# Designing a minibinder for a YbjN domain-containing protein

The target is a YbjN domain-containing protein from Actinomycetota.

Target sequence: MDDAPPLTPQQRSAVQTLITDWLAARLADNPVLASVEYDADPSLNQHRWLARLLGEEKESIMLHFTLKQRMVHFETYVLAQPEENHAAFYEYFLRRNRKLAGAAFSIGHEDAVYLTGALPAAEVNEATLDRILGTFWVAVEDCFQPALRIGFASRFKK

Starting minibinder: MEEEEEEEEELEYRSRLRFQLRALKKMFKDAGISKEVADEVFEAIESSGENVSQHFVNMLAEQALLDNYFKKKKKR

Backbone model:
Amino acid sequence: MDDAPPLTPQQRSAVQTLITDWLAARLADNPVLASVEYDADPSLNQHRWLARLLGEEKESIMLHFTLKQRMVHFETYVLAQPEENHAAFYEYFLRRNRKLAGAAFSIGHEDAVYLTGALPAAEVNEATLDRILGTFWVAVEDCFQPALRIGFASRFKK
Amino acid sequence: MEEEEEEEEELEYRSRLRFQLRALKKMFKDAGISKEVADEVFEAIESSGENVSQHFVNMLAEQALLDNYFKKKKKR
């Protein structure tokens, strides 16, 4: 398996600091990044960041980062369960998955579509974080209006 | 025994709920969601009591944003 061993406390702290500093830097120099919230939960042994990205199609893209024992997880809610054309709607996202690396669209809670990915914590650095940010932003931006025109088609009728 | 597992899941959801609510307030402010819409969302969350899940909060927030998206589409 590709599971790395659990990080030592020092290694986890270094990854936490790296993600925090990276987000602070992007908040200062990337106009797409509008805000960052951070939370540590000692009872769950997790660190969490919520980054709000600005999209042209999806105005607010909320990207969750979660640092666990061995992995960093990335997640964003893409779209609610559709109002119609369910099969075509979900098929669209399955076909989009072929264009992704390190992330995938999936059906999650309440049958909403999420985009998720994970990376071993030991592989986290500025380059991999930059790639994740860009991948998620572009993937959501590319799918948002086409998916709405499928699953919420009646909303476009006047 | 099995209640212990249910309690751990509940604590996890409550922890994520508090984090989500803090972020949601900032998100609504930054996105320009009207105070009236934001208040309705937070009132719905509060009236649901301790059984509010993070997915329910997520659904309400994203529905408000989606409705705002379609409002903008209807304006010239």
């Amino acid at each position: 398996m590709d599971d790395a061993p659990p990080l030592t406390p020092q290694q986890r702290s270094a990854v936490q600091t790296l993600i925090t500093d990276w987000l602070a830097a992007r908040l200062a120099d990337n106009p797409v990044l509008a805000s960052v919230e951070y939370d540590a939960d000692p009872s769950l042994n997790q660190h969490r960041w919520l980054a709000r990205l600005l999209g042209e199609e999806k105005e607010s893209i909320m990207l969750h980062f979660t640092l666990k024992q061995r992995m960093v997880h990335f997640e964003t809610y893409v779209l609610a369960q559709p109002e119609e054309n369910h099969a075509a709607f979900y098929e669209y996202f399955l076909r989009r998955n072929r264009k992704l690396a390190g992330a995938a669209f999936s059906i999650g809670h309440e049958d909403a579509v999420y985009l998720t990915g994970a990376l071993p914590a030991a592989e986290v650095n500025e380059a991999t974080l930059d790639r994740i940010l860009g991948t998620f932003w572009v993937a959501v931006e590319d799918c948002f209006q086409p998916a709405l025109r499928i699953g919420f088609a009646s909303r476009f009728k006047k | 025994m099995e209640e212990e597992e249910e309690e751990e899941e509940e604590l996890e959801y409550r922890s994520r709920l508090r984090f989500q609510l803090r972020a949601l307030k900032k998100m609504f402010k930054d996105a320009g969601i009207s105070k009236e819409v934001a208040d309705e969302v937070f009132e719905a969350i509060e009236s649901s009591g301790e059984n509010v899940s993070q997915h329910f909060v997520n659904m309400l927030a994203e529905q408000a944003l989606l409705d705002n998206y379609f409002k903008k589409k209807k304006k010239r």

Every structure and binding outcome here comes from computational prediction, not from measurement.

## Helix 3 and its flanking contacts

### Trial 1

Problem: How does N58E, in the binder's helix 3, compare with the starting design?

Solution: It outperforms the start in silico and becomes the working design. Asn58 only grazes target Tyr77 and Tyr114, whereas Glu58 hydrogen-bonds to target His64 and rests against Tyr77. The longer reach probably outweighs any repulsion from nearby target Glu75.

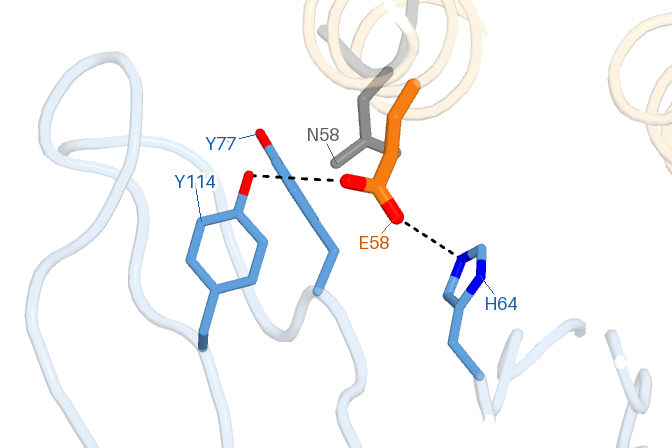
N58E near target His64, Tyr77 and Tyr114, with the old side chain gray, the new one orange and target residues blue. The close-ups each come from a single predicted structure, whose polar contacts are dashed; the text goes by what most predictions agree on, which may be fewer bonds.

### Trial 2

Problem: What follows from S15R + K72R + K73L?

Solution: Predicted binding is essentially unchanged, so the working design stays. In helix 1, neither Ser15 nor Arg15 engages the target steadily. In helix 3, Arg72 loses the salt bridge to target Glu59, while Leu73 lies against target Phe156 as lysine did. Binder Tyr69 also leaves target Phe144, without evident net cost.

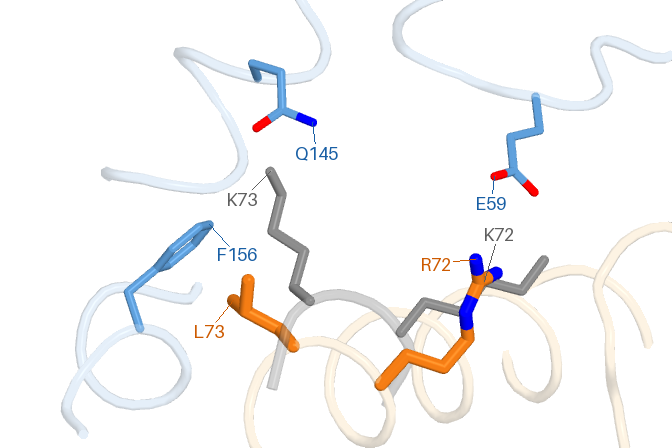
K72R and K73L with target Glu59, Gln145 and Phe156.

## Helix 1 and the target's strands

### Trial 3

Problem: How does helix 1 respond to E8I + S15R + R16E?

Solution: No real change in affinity is expected, and the set is dropped. Glu16 turns a like-charge encounter with target Arg48 into a salt bridge, but gives up Arg16's bridge to target Asp41, perhaps an even trade. Arg15 hydrogen-bonds to the backbone of target Ala40, and position 8 remains unengaged.

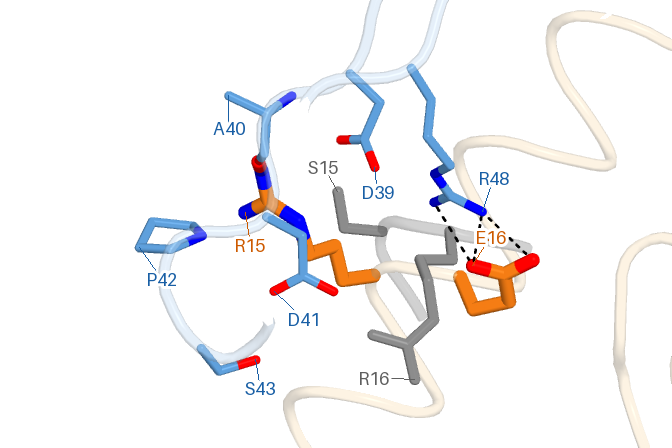
S15R and R16E beside target Asp39 through Ser43 and Arg48.

### Trial 4

Problem: What do E12K + R22Q + M59I do?

Solution: The variant performs level with the working design in silico and is not kept. Gln22 forfeits Arg22's salt bridge to target Glu37, while Ile59 in helix 3 adds target His109 to methionine's contact with Glu110. These effects may cancel. Position 12 contributes little contact with either charge.

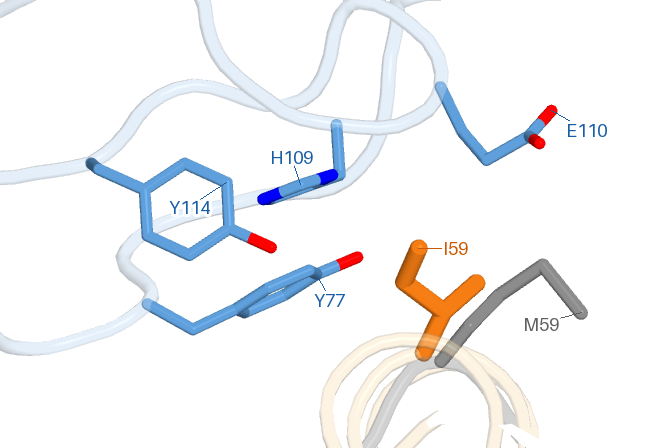
M59I among target Tyr77, His109, Glu110 and Tyr114.

### Trial 5

Problem: All of A23L + M27Y + L66W enlarge side chains, so how does the complex respond?

Solution: The result is a predicted loss, and the set is discarded. The binder shifts position. Leu23 sits more closely against target Glu37 and Leu50, but Tyr27 loses methionine's contacts with target Arg52 and Met62. Trp66 meets target Glu59 instead of the hydrophobic Leu148 and Phe152. The added bulk may not fit the original arrangement.

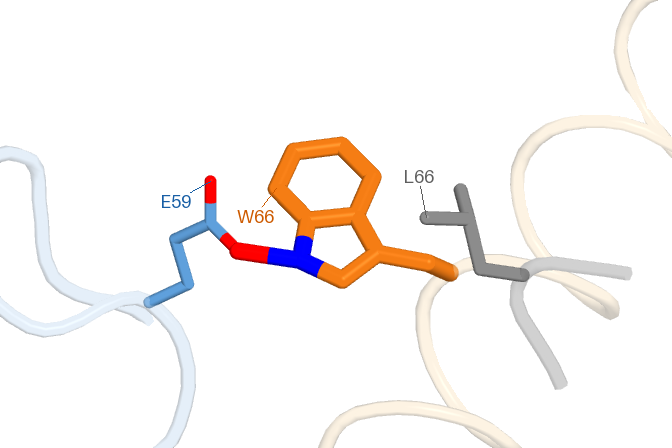
L66W near target Glu59, with the old binder overlaid on the new pose.

## Where both helices meet the target

### Trial 6

Problem: How does R16N + H55T + E62D fare?

Solution: It underperforms severely in silico and is rejected. Previously, Arg16 paired with target Asp41, His55 hydrogen-bonded to target His109, and Glu62 bridged to target Lys58 while touching Tyr77. The shorter Asp62 might not reach its partner, but the variant cannot be placed reliably, so the cause stays open.

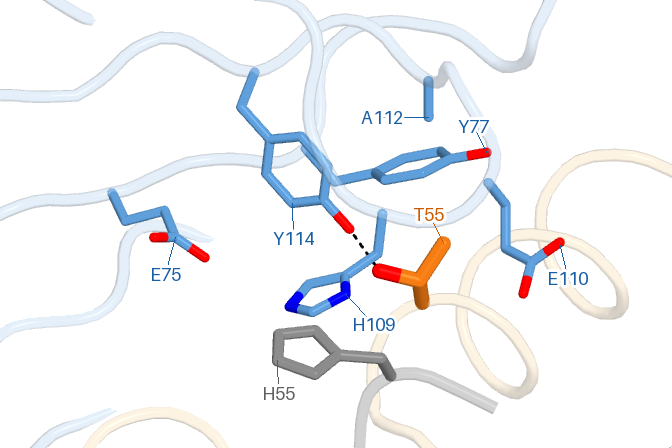
H55T with target Glu75, Tyr77, His109, Glu110 and Tyr114.

### Trial 7

Problem: What is the effect of F19R + Q20N + L66I?

Solution: This combination is expected to reduce affinity and is set aside. Arg19 forms a salt bridge with target Asp39 but abandons phenylalanine's packing against target Glu37 and Tyr38. Ile66 keeps target Phe152 and swaps Leu148 for Leu79. Position 20 has no steady partner either way. Lost packing at 19 is a plausible cause, though not isolated.

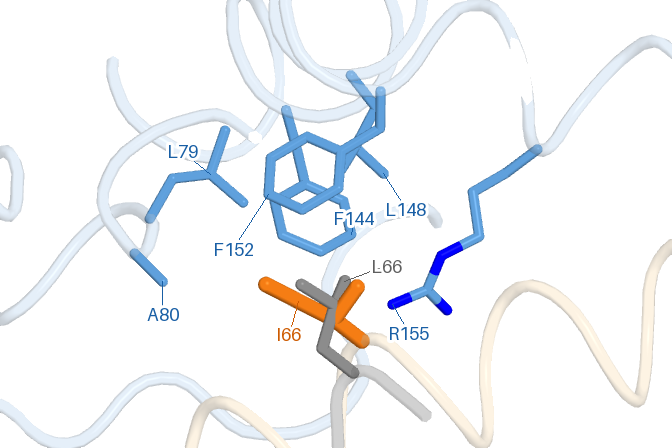
L66I among target Leu79, Phe144, Leu148 and Phe152.

### Trial 8

Problem: Where does E12S + K26Q + H55A leave the design?

Solution: It gives a predicted gain and becomes the working design. Ala55 still touches target His109, without histidine's hydrogen bond. Gln26 leaves target Ser35 and just brushes Arg52, and Ser12 loses a faint contact with target Ser43. These contacts do not explain the gain.

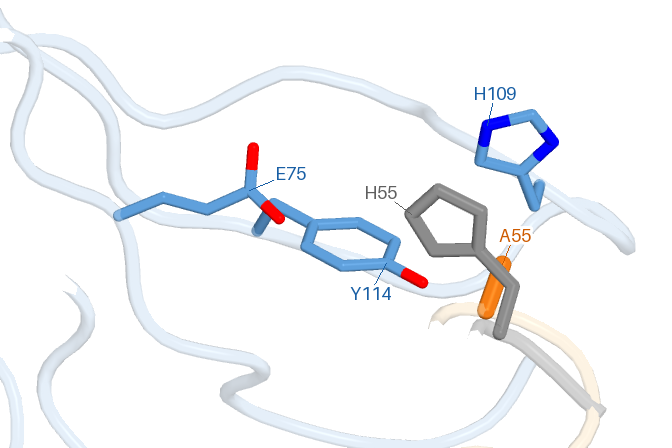
H55A beside target Glu75, His109 and Tyr114.

### Trial 9

Problem: What happens with F19R + R22D + M27D in helix 1?

Solution: A much weaker binder is expected, so the working design stands. Phe19 lay across target Glu37, Asp39, Arg48, Trp49 and Leu50, while Arg19 hardly reaches the surface. Asp22 loses the salt bridge to target Glu37. Asp27 pairs with target Arg52 but leaves Ser60 and Met62. The new charge pair apparently cannot repay these losses.

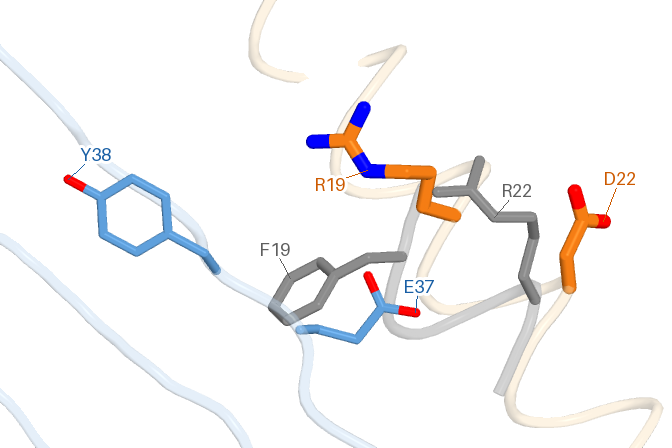
F19R and R22D near target Glu37 and Tyr38, with the old binder overlaid on the new pose.

### Trial 10

Problem: How does R16E + F19M + M59H compare with the working design?

Solution: It is predicted to stabilize the complex and is carried forward. Glu16 replaces a backbone hydrogen bond to target Arg48 with a salt bridge, and hydrogen-bonds to target His47. Met19 preserves much of phenylalanine's packing, including target Leu50. His59 keeps target Glu110 and adds a hydrogen bond to Tyr77. R16E also appeared in the neutral trial 3, so it cannot simply take the credit.

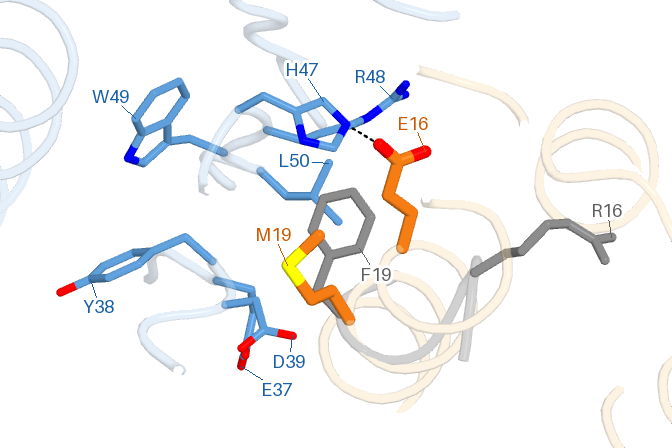
R16E and F19M against target Glu37, Tyr38, His47, Arg48 and Leu50.

## The ends of the helices

### Trial 11

Problem: What comes of E8F + A31N + R76K?

Solution: The variant ties with the working design in silico and is not adopted. Previously unengaged, position 8 now meets target Leu44 and Asn45. Asn31 hydrogen-bonds to target Ser60, where alanine only skimmed Glu59, and the binder's terminal residue stays free. The added contacts may be too peripheral to matter.

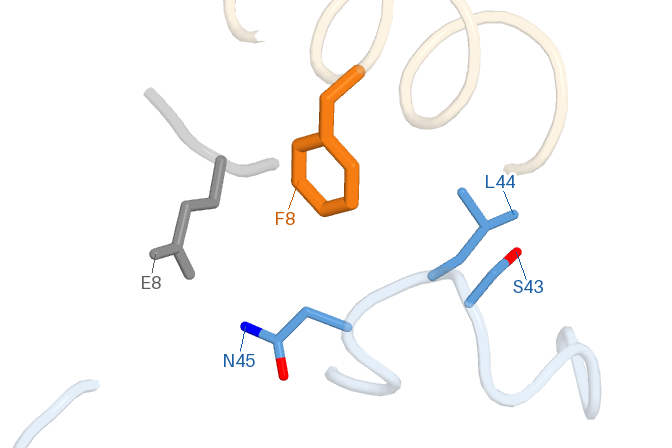
E8F near target Ser43, Leu44 and Asn45, with the old binder overlaid on the new pose.

## Along helix 3

### Trial 12

Problem: What does L66P do on its own?

Solution: It is predicted to destabilize the complex greatly and is rejected. Leu66 nestles against target Leu79 and Phe152, but the proline variant has no dependable bound arrangement. Proline lacks the backbone hydrogen needed for helical bonding, so it probably distorts helix 3 as well as removing hydrophobic packing.

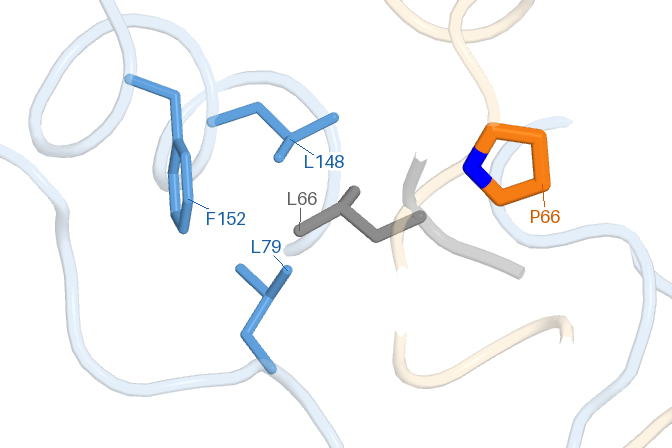
L66P with target Leu79, Leu148 and Phe152.

### Trial 13

Problem: What is expected of A55H + H59R + E62L?

Solution: The predicted loss is large, and the set is dropped. No reliable placement emerges. Before, Ala55 touched target His109, His59 hydrogen-bonded to target Tyr77, and Glu62 paired with target Lys58, which leucine cannot do. Earlier designs accommodated His55, and trial 6 also replaced Glu62, so suspicion falls on position 62, although Arg59 may contribute.

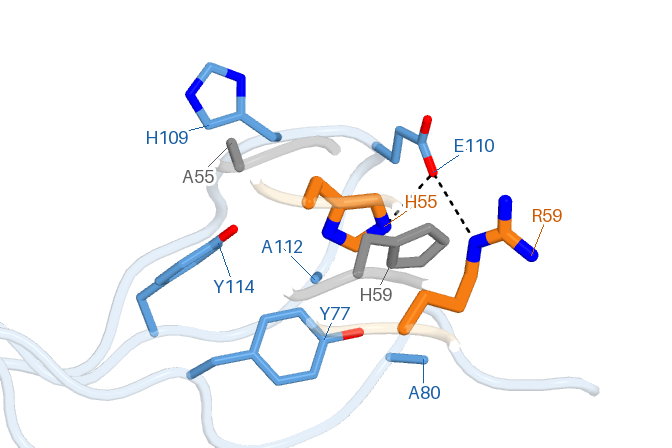
A55H and H59R near target Tyr77, His109, Glu110 and Tyr114.

### Trial 14

Problem: How does the end of helix 3 respond to Y69R + F70L + K73A?

Solution: The variant badly underperforms in silico and is not kept. Its position on the target is uncertain. Tyr69 had covered target Phe144 and Leu148 and hydrogen-bonded to Gln145, while Phe70 met target Leu148, Phe152, Arg155 and Phe156. Lys73 made little contact, so removing both rings from this hydrophobic patch is the likelier cause.

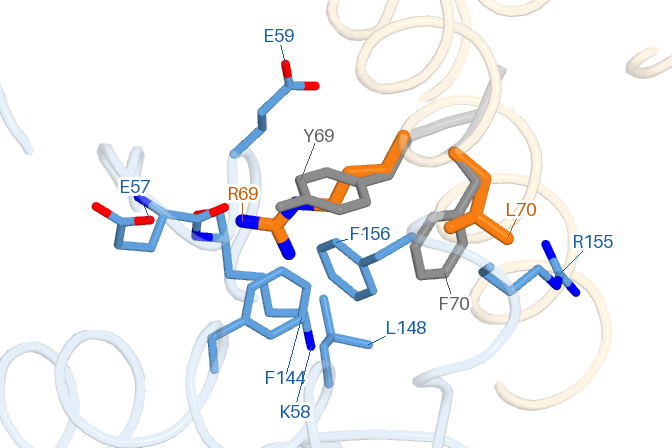
Y69R and F70L near target Phe144, Leu148, Arg155 and Phe156, with the variant overlaid on the earlier pose.

### Trial 15

Problem: What does A55S do by itself?

Solution: Expected affinity holds steady, and Ala55 is retained. Serine touches target His109 just as alanine does, and its hydroxyl finds no hydrogen-bond partner on the target. Either small side chain seems to fit.

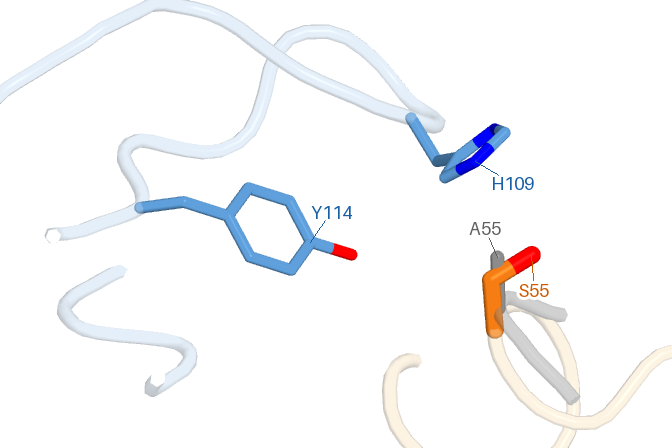
A55S beside target His109 and Tyr114.

### Trial 16

Problem: How does A31L + F56Q + Q63K fare?

Solution: The set is expected to enhance affinity and becomes the working design. Phe56 had no steady partner, whereas Gln56 lies against target His109 and hydrogen-bonds to it. Binder His59 also gains packing with target Tyr77 and His109. Leu31 only brushes target Glu59 and Ser60, and the formerly free position 63 grazes target Tyr77 and Ala80. Closer engagement around His109 may explain the gain, but no substitution is isolated.

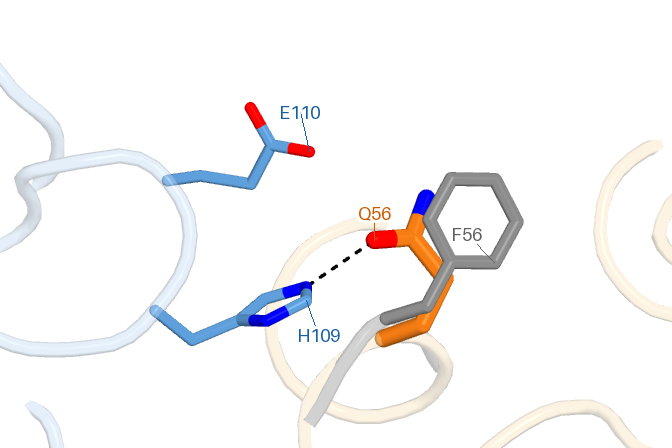
F56Q with target His109 and Glu110.

## The resulting design

The best design overall combines trials 1, 8, 10 and 16: E12S + R16E + K26Q + F19M + A31L + H55A + F56Q + N58E + M59H + Q63K. It far outperforms the start in silico, with a confidently predicted interface.

Final sequence: MEEEEEEEEELSYRSELRMQLRALKQMFKDLGISKEVADEVFEAIESSGENVSQAQVEHLAEKALLDNYFKKKKKR

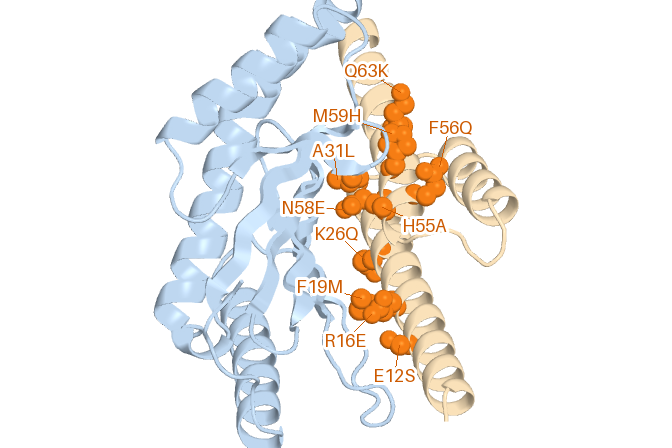
The final complex, with the target pale blue, the binder pale orange and side chains that differ from the start as orange spheres.

## What the target wants from a binder

At the end of helix 3, the predictions favor leucine at 66 and aromatic rings at 69 and 70, covering target Leu79, Leu148, Phe152 and Phe156. Binder Asp67 borders this patch with a salt bridge to target Arg155.

Earlier in that helix, they favor polar side chains with enough reach: Glu58 for target His64, His59 for target Tyr77, Gln56 for target His109 and Glu62 for target Lys58. Alanine or serine suits position 55. Only Glu58 shows a predicted gain on its own.

Helix 1 fares best with methionine or phenylalanine at 19 over target Leu50, and methionine at 27 against target Arg52. The best design also pairs binder Glu16 with target His47, Arg22 with target Glu37 and Asp30 with target Arg52.

The predictions argue most directly against proline at 66. From combined substitutions, they also disfavor arginine at 19, replacing Met27 or Glu62, enlarging 23, 27 and 66 together, and removing the rings at 69 and 70.